# Reading a minibinder interface on phosphoribosyl-ATP diphosphatase

The starting design is a helical minibinder of 86 residues that lays its fourth helix against phosphoribosyl-ATP diphosphatase, with support from its first and third helices.

Target sequence: MTNFEKVGLFMKTFGQEVKTSTGLSTDKINSLRISLINEELEELKKAISENNIVEVADALTDILYVVYGAGHAFGIDLDKCFKEVQDSNMSKLGEDGKPIYNEHGKVMKGPKYFKPDLSKFLK

Starting binder sequence: MGFFDIFRGRRRAAELFRLFMRYLRPGLRRLARAGTTDILDAAAVLREVYRRTLAAATSPEEANDVDVFHRAMSWKSFKRMRRAAR

The two are predicted to dock like this:
């Protein structure tokens, strides 16, 4: 099981809706998903400010959990979306498989570059 | 945006929180006496708390607020149980 799928199992186990079609939910659910991500971000800020690396790892993992939770709440397959974005990012490489830089150190687009298209994964 | 701002009224959210905690505390004590927190045991406690809190709802709007509150508190309660176990 992927991490996205594991979060889906958590949500089903705790009686939370996992959508099979893509769409925003009710205003309350949409606001809940935003609030959960914000709360975990604040816990990360606190852990960094306290120089507590164990709590940083915990907060980063919880950010992943609530972001994947929002994906399930909106019926967005984040495994497929991530692969598309990753493949697009890596398509910036040159034919030798290395980054291409201009004279200012900016990463340039290689000849096989393509823009990500997430709409094909939305049902 | 704070947690209680999701609901239409802070009073309603506070009442739901108090009711949720009233049913949750006995379940947490049972889990603590068992010496471990299994995710399935924690889920069973939270499902029972949801069922009892939902039974107090008197309208479709109240039932929806209980559902939203349960979703928020399930995550928070699971985090607390996980932290207490380490």
């Amino acid at each position: 099981m992927t991490n996205f799928e594991k979060v889906g199992l958590f949500m089903k186990t705790f009686g939370q809706e996992v959508k099979t079609s893509t769409g925003l939910s009710t205003d309350k659910i949409n606001s809940l998903r935003i609030s959960l991500i914000n709360e975990e971000l604040e816990e990360l800020k606190k852990a960094i400010s306290e120089n507590n690396i164990v709590e940083v790892a915990d907060a980063l993992t919880d950010i992943l959990y609530v972001v994947y939770g929002a994906g399930h709440a909106f019926g967005i397959d984040l495994d497929k979306c991530f692969k598309e974005v990753q493949d697009s990012n890596m398509s910036k490489l040159g034919e030798d498989g290395k980054p291409i830089y201009n004279e200012h150190g900016k990463v340039m687009k290689g000849p096989k570059y393509f823009k990500p298209d997430l709409s094909k994964f939305l049902k | 945006m704070g947690f209680f701002d999701i609901f239409r009224g802070r009073r309603r959210a506070a009442e739901l929180f108090r009711l949720f905690m009233r049913y949750l505390r006995p379940g947490l004590r049972r889990l603590a006496r068992a010496g471990t927190t299994d995710i399935l045991d924690a889920a069973a406690v939270l499902r029972e708390v949801y069922r009892r809190t939902l039974a107090a709802a008197t309208s479709p709007e109240e039932a929806n607020d209980v559902d939203v509150f349960h979703r928020a508190m399930s995550w928070k309660s699971f985090k607390r149980m996980r932290r207490a176990a380490r």

On the binder's fourth helix, Trp75 sits against the target's Phe10, Tyr65 and Val66, and the lysines and arginines that follow it meet an acidic stretch of the target. The third helix covers the target's Thr13 and Phe14, while the first rests beside the target's Lys28 and Leu32.

Every structure and binding effect here is a computed prediction, not an experimental result. Each variant is made from and compared with the parent, meaning the best design so far.

## Around the target's Lys28 and Leu32

If the binder's Met1 were changed to Tyr and Val68 to Glu, would you call the result a stronger or weaker binder? Weaker, by prediction. In the parent, Met1 only grazes the target, while Val68 rests on the target's Lys28 and Leu32. A charge may be unwelcome beside that leucine, but the variant cannot be placed reliably, and neither substitution is tested alone.

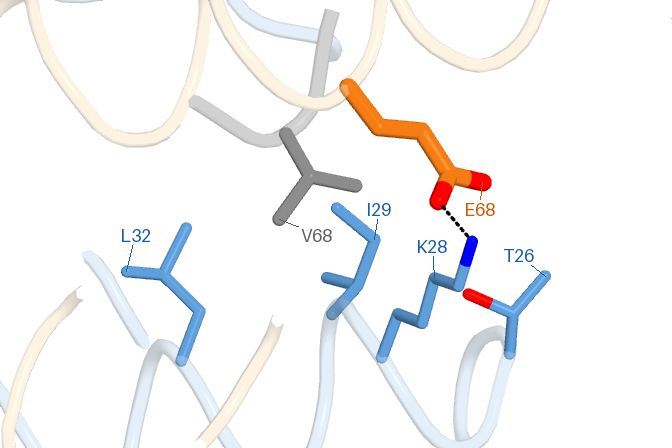
Val68 to Glu, with the old side chain gray, the new one orange, and the target's Thr26, Lys28, Ile29 and Leu32 blue. Here and below, any dashes link polar atoms that lie close in one sampled model; the text counts only contacts that most of the models share.

Is Ala72 to Tyr likely to make the binder stickier toward the target? Yes, it is predicted to be far stickier, and this variant becomes the parent. From the fourth helix, alanine hardly reaches the target's Leu32. Tyrosine lies against the target's Leu32, Leu36 and Glu39 and hydrogen-bonds to that glutamate. Its ring probably fills a gap over nonpolar surface.

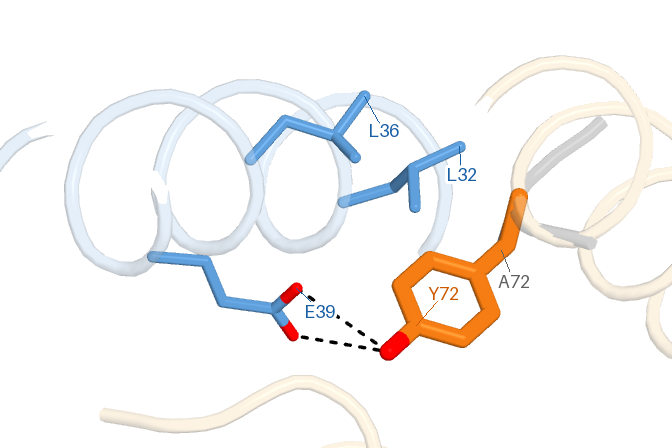
Ala72 to Tyr, with the target's Leu32, Leu36 and Glu39.

Does changing the binder's Arg10 to Asp, Tyr50 to Arg and Asp65 to Asn weaken binding? No, it strengthens predicted binding, and all three are carried forward. Asp10 removes a positive loop charge near the target's Lys28, while Asn65 holds that lysine by a hydrogen bond in place of a salt bridge. On the third helix, Arg50 newly bonds to the backbone of the target's Gly15. Any of them may contribute.

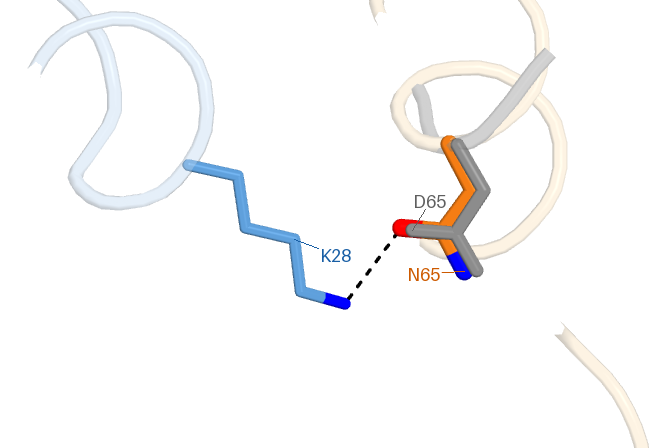
Asp65 to Asn, beside the target's Lys28.

## The acidic stretch and the aromatic site beside it

With Lys76 to Glu, Arg82 to Glu and Arg83 to Asn, would you call the binder stronger or weaker? Weaker, as modelled. The original residues form salt bridges with the target's Glu39, Glu43, Asp58 and Asp62. Now positions 82 and 83 lose steady contact, and the binder's Glu76 faces the target's Glu39 and Glu40, presumably turning attraction into repulsion.

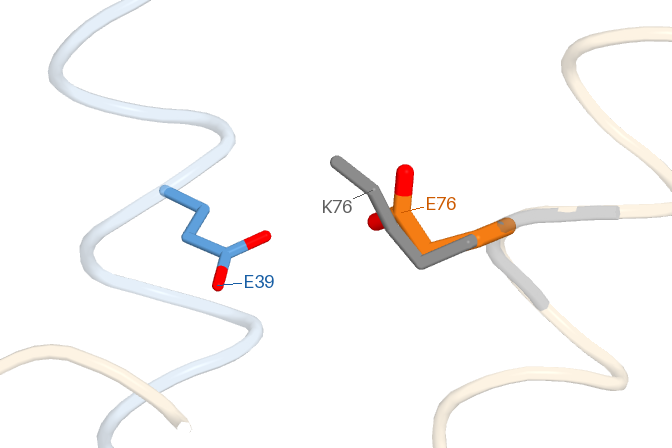
Lys76 to Glu, beside the target's Glu39.

Are Trp75 to His and Arg82 to Lys likely to make the binder stickier? No, it is predicted to be far less sticky. Histidine keeps a hydrogen bond to the target's Glu40 and contact with Leu36, but gives up Phe10, Asp62, Tyr65 and Val66. Since the binder's Lys82 preserves the arginine's salt bridges, the smaller ring is the likelier cause, though it is not isolated.

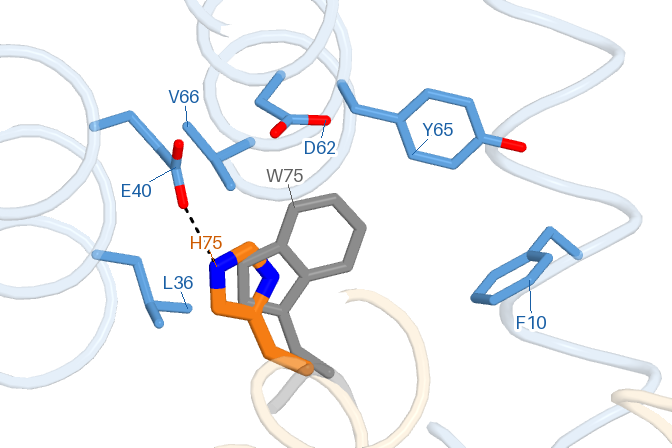
Trp75 to His, among the target's Phe10, Leu36, Glu40, Asp62, Tyr65 and Val66.

Do the binder substitutions Trp75 to Arg and Phe78 to Thr weaken binding? Yes, they are predicted to. Arginine pairs with the target's Asp62 and still meets Tyr65 and Val66, but leaves Phe10, Leu36 and Glu40. Threonine still touches the target's Phe10 and Phe14 with a smaller side chain. The new salt bridge apparently cannot repay the loss of both aromatic residues.

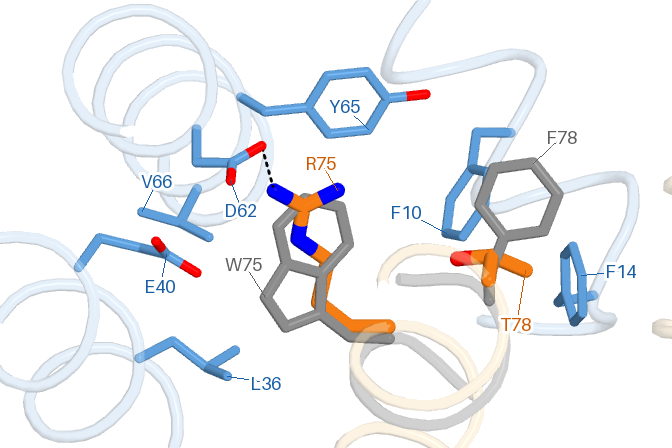
Trp75 to Arg and Phe78 to Thr, with target residues including Phe10, Phe14, Asp62 and Tyr65.

## From the first helix across to the fourth

Suppose the binder takes Phe3 to Asn, Ile6 to Glu and Asn64 to His: is it stronger or weaker? Neither; predicted binding is comparable, and the parent stays. Positions 3 and 6, on the first helix, both leave the target's Leu32, and the new glutamate approaches the target's acidic Asp27. Hydrogen bonds from Glu6 to the target's Ser31 and from His64 to the target's Thr26 may compensate.

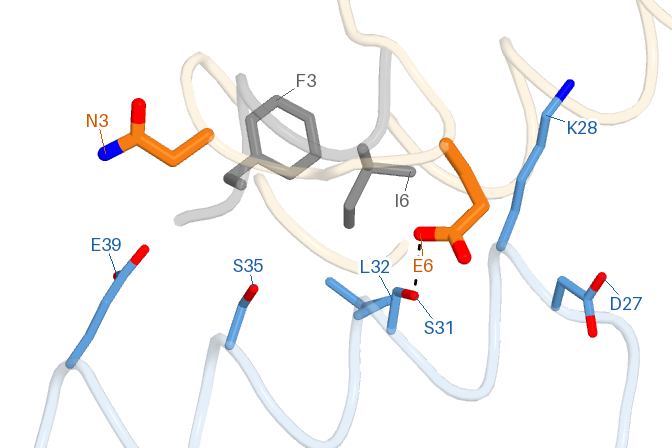
Ile6 to Glu and Phe3 to Asn, with target residues including Asp27, Lys28, Ser31 and Leu32.

Is Arg71 to Leu likely to make the binder stickier? No, modelled binding is about unchanged. This fourth-helix arginine lies against the target's Gln16, Ile29 and Leu32, and leucine finds Gln16, Leu32 and Arg33. That suggests the positive charge is dispensable here when another side chain supplies similar packing.

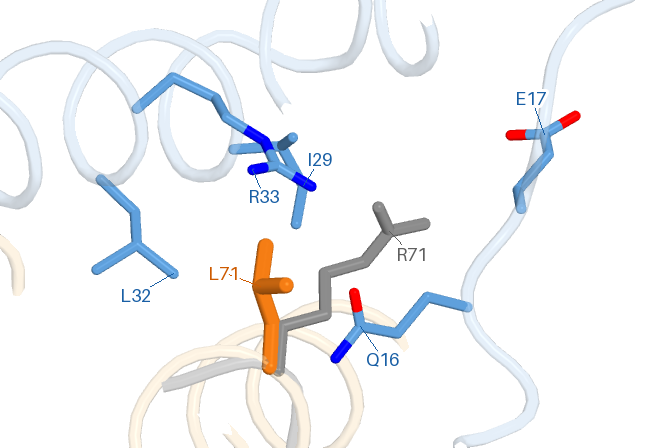
Arg71 to Leu, with the target's Gln16, Glu17, Ile29, Leu32 and Arg33.

Does changing the binder's Phe3 to Gln, Arg71 to Ser and Lys79 to Arg weaken binding? Yes, and the predicted loss is large. Glutamine leaves the target's Leu32, and the short serine reaches only the target's Gln16. Arg79 keeps salt bridges to the target's Glu40 and Asp62 but not Glu43. Thinner packing and altered charge pairing may both matter.

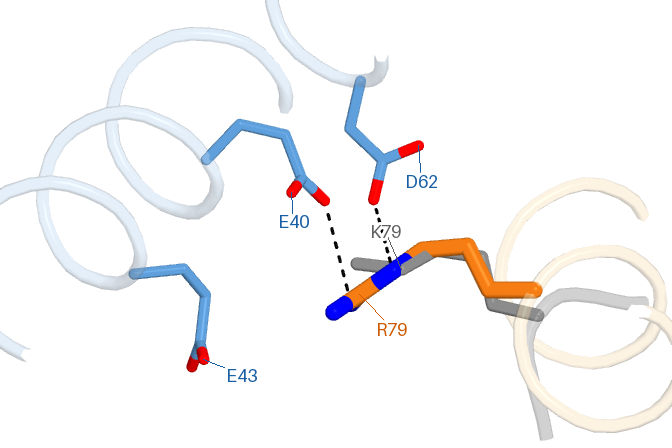
Lys79 to Arg, with the target's Glu40, Glu43 and Asp62.

Would Phe7 to Gln, Asp67 to Tyr and Arg82 to Tyr give a stronger or weaker binder? A far weaker one, by prediction. In the parent, Phe7 leans on the target's Lys28, Asp67 skims the target's Ile29, and Arg82 pairs with the target's Asp58 and Asp62. Tyrosine cannot make those salt bridges, but without a dependable bound structure the cause remains uncertain.

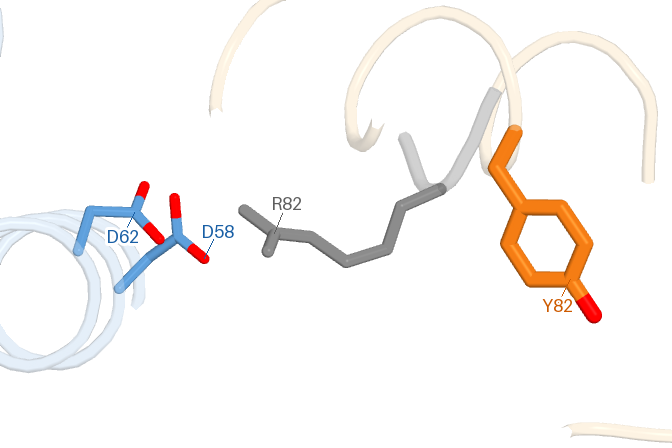
Arg82 to Tyr, with the target's Asp58 and Asp62.

## Around the target's Phe14 and Gln16

Are Ala43 to Gln and Arg71 to Lys likely to make the binder stickier? No, it is expected to be less sticky. On the third helix, glutamine keeps the target's Phe14 but loses Thr13, and the binder's Ile39 and Ala42 also lose contacts. Lys71 no longer meets the target's Gln16. Extra bulk at position 43 may shift the helix, though the lysine could share the cost.

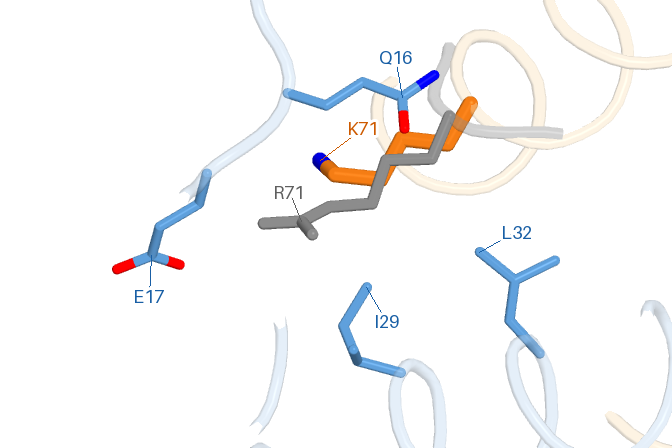
Arg71 to Lys, with the target's Gln16, Glu17, Ile29 and Leu32.

Do the binder substitutions Ala42 to Leu and Arg71 to Gln weaken binding? No, computed binding strengthens, and this variant becomes the parent. Leucine offers the target's Phe14 a larger nonpolar surface than alanine does. Glutamine stays against the target's Gln16 and Leu32 and adds a hydrogen bond to Arg33, which plausibly prefers a neutral amide to another positive charge. Either substitution, or both, could supply the gain.

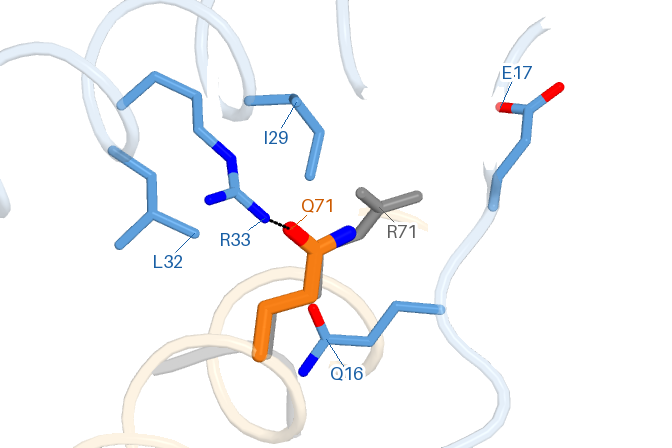
Arg71 to Gln, with the target's Gln16, Glu17, Ile29, Leu32 and Arg33.

If Ile6 to His and Ala43 to Leu were made, would you call the binder stronger or weaker? Far weaker, as modelled. Histidine trades packing on the target's Lys28 and Leu32 for hydrogen bonds to Ser31 and Ser35. Leucine touches the target's Thr13 and Phe14 just as alanine does. Crowding at position 43 is possible, but the contacts do not explain so large a drop.

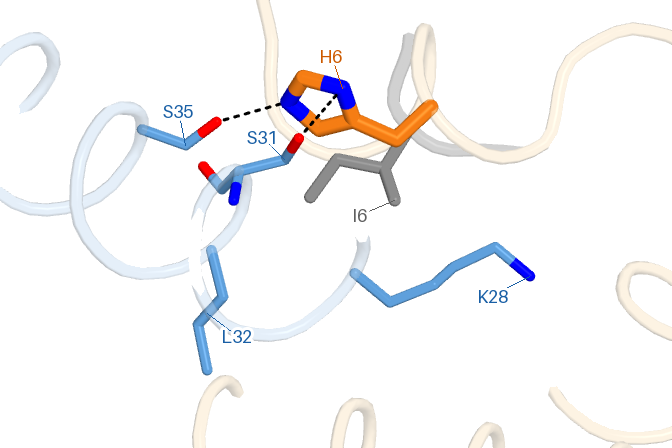
Ile6 to His, with the target's Lys28, Ser31, Leu32 and Ser35.

## Along the target helix from Lys28 to Glu40

Are Asp10 to Glu and Asp67 to Val likely to make the binder stickier? No, predicted binding stays about level, and the parent is kept. Either acid at position 10 forms a salt bridge with the target's Lys28, and either residue at position 67 scarcely reaches the target's Ile29.

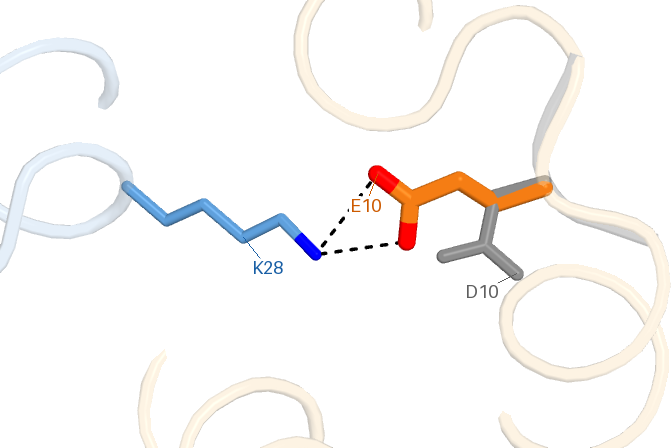
Asp10 to Glu, beside the target's Lys28.

Does changing the binder's Met1 to Asn, Val68 to Gln and Trp75 to Ile weaken binding? Yes, predicted binding falls sharply. Isoleucine retains only the target's Phe10 and Leu36, losing Asp62, Tyr65, Val66 and the hydrogen bond to Glu40. Gln68 leaves the target's Ile29 and Leu32, and position 1 loses its backbone bond to the target's Asn38. This fits a need for tryptophan's broad ring, without isolating it.

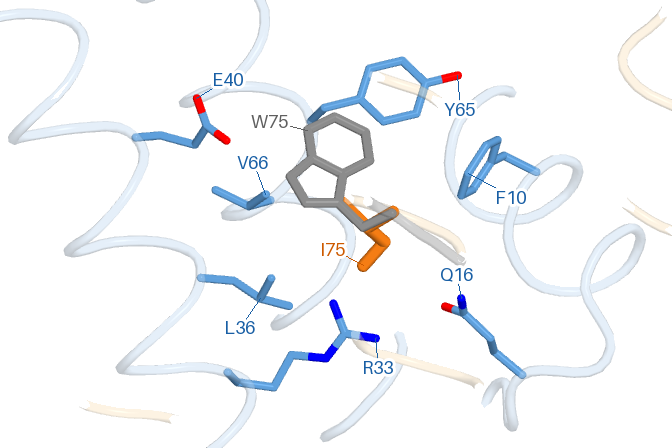
Trp75 to Ile, with target residues including Phe10, Leu36, Glu40, Tyr65 and Val66.

Would Tyr72 to Ile alone give a stronger or weaker binder? Weaker, by prediction. Isoleucine still touches the target's Leu32, but it misses Leu36 and Glu39 and has no hydroxyl for a hydrogen bond. Being hydrophobic seems insufficient here, so size or shape probably matters.

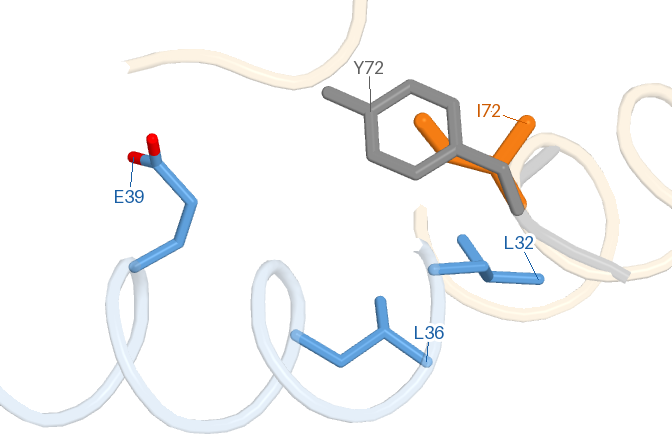
Tyr72 to Ile, with the target's Leu32, Leu36 and Glu39.

Is Val68 to Ala likely to make the binder stickier? No, computed binding is much the same. Valine sits against the target's Lys28, Ile29 and Leu32, whereas alanine only brushes the latter two. A side chain can evidently be part of the interface while adding little to the predicted grip.

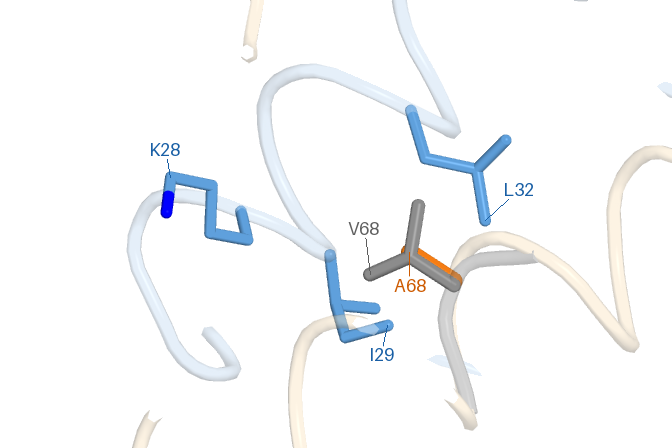
Val68 to Ala, with the target's Lys28, Ile29 and Leu32.

Do the binder substitutions Leu40 to Ile and Tyr72 to Phe weaken binding? No, modelled binding looks unaffected, and the parent stays. Position 40 remains at the fringe, near the target's Thr13. Phenylalanine keeps the target's Leu32 but loses Leu36 and Glu39, suggesting that tyrosine's hydrogen bond is not essential. Isoleucine at position 72 has the same partner yet fares worse, a difference these contacts do not explain.

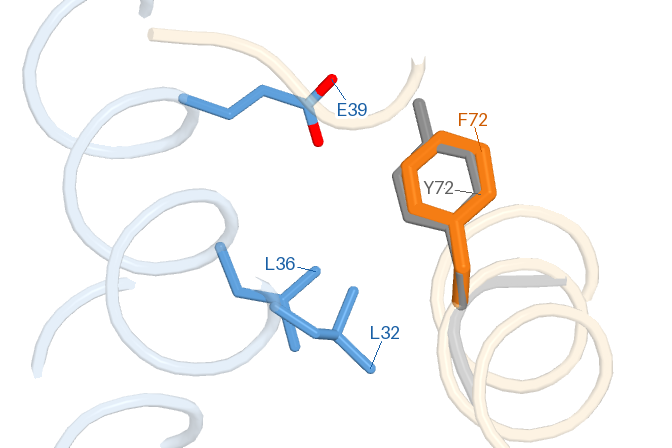
Tyr72 to Phe, with the target's Leu32, Leu36 and Glu39.

## The whole interface

The best design overall carries Arg10 to Asp, Ala42 to Leu, Tyr50 to Arg, Asp65 to Asn, Arg71 to Gln and Ala72 to Tyr. It is predicted to bind far better than the start, with a confidently modelled interface.

Final binder sequence: MGFFDIFRGDRRAAELFRLFMRYLRPGLRRLARAGTTDILDLAAVLREVRRRTLAAATSPEEANNVDVFHQYMSWKSFKRMRRAAR

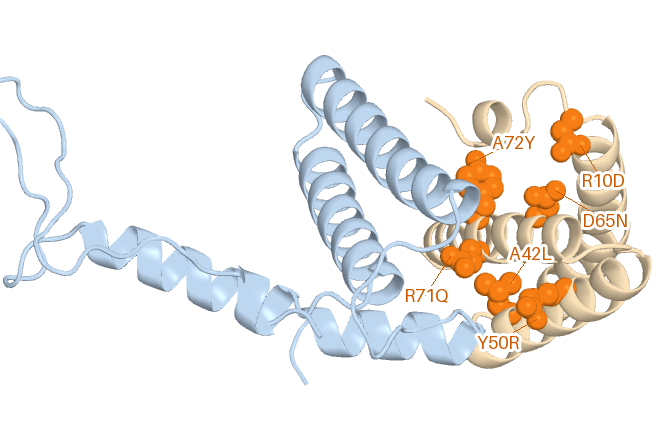
The final complex, with the target pale blue, the binder pale orange and the side chains that differ from the start as orange spheres.

What, then, does this target want? The predictions favor aromatic side chains at binder positions 72 and 75. Tyrosine at 72, over the target's Leu32 and Leu36, gives a large gain by itself, and phenylalanine appears to serve too. Tryptophan at 75 spans the site around the target's Phe10, Tyr65 and Val66. Every variant replacing it fares worse, although each also carries other substitutions.

They also favor keeping positive residues at binder positions 76, 79, 82 and 83, opposite the target's acids. Near the target's Lys28 and Arg33, the favored combinations instead have an acid at binder position 10 and glutamine at 71. Over the target's Phe14, they have leucine at binder position 42 and a small alanine at 43. Binder position 68 tolerates trimming to alanine.

On this evidence, avoid replacing the binder's Trp75, putting alanine or isoleucine at 72, or stripping positive charge from the end of the fourth helix. Be wary, too, of bulk at 43 and polar side chains at 68, which appear only in combinations predicted to bind more weakly.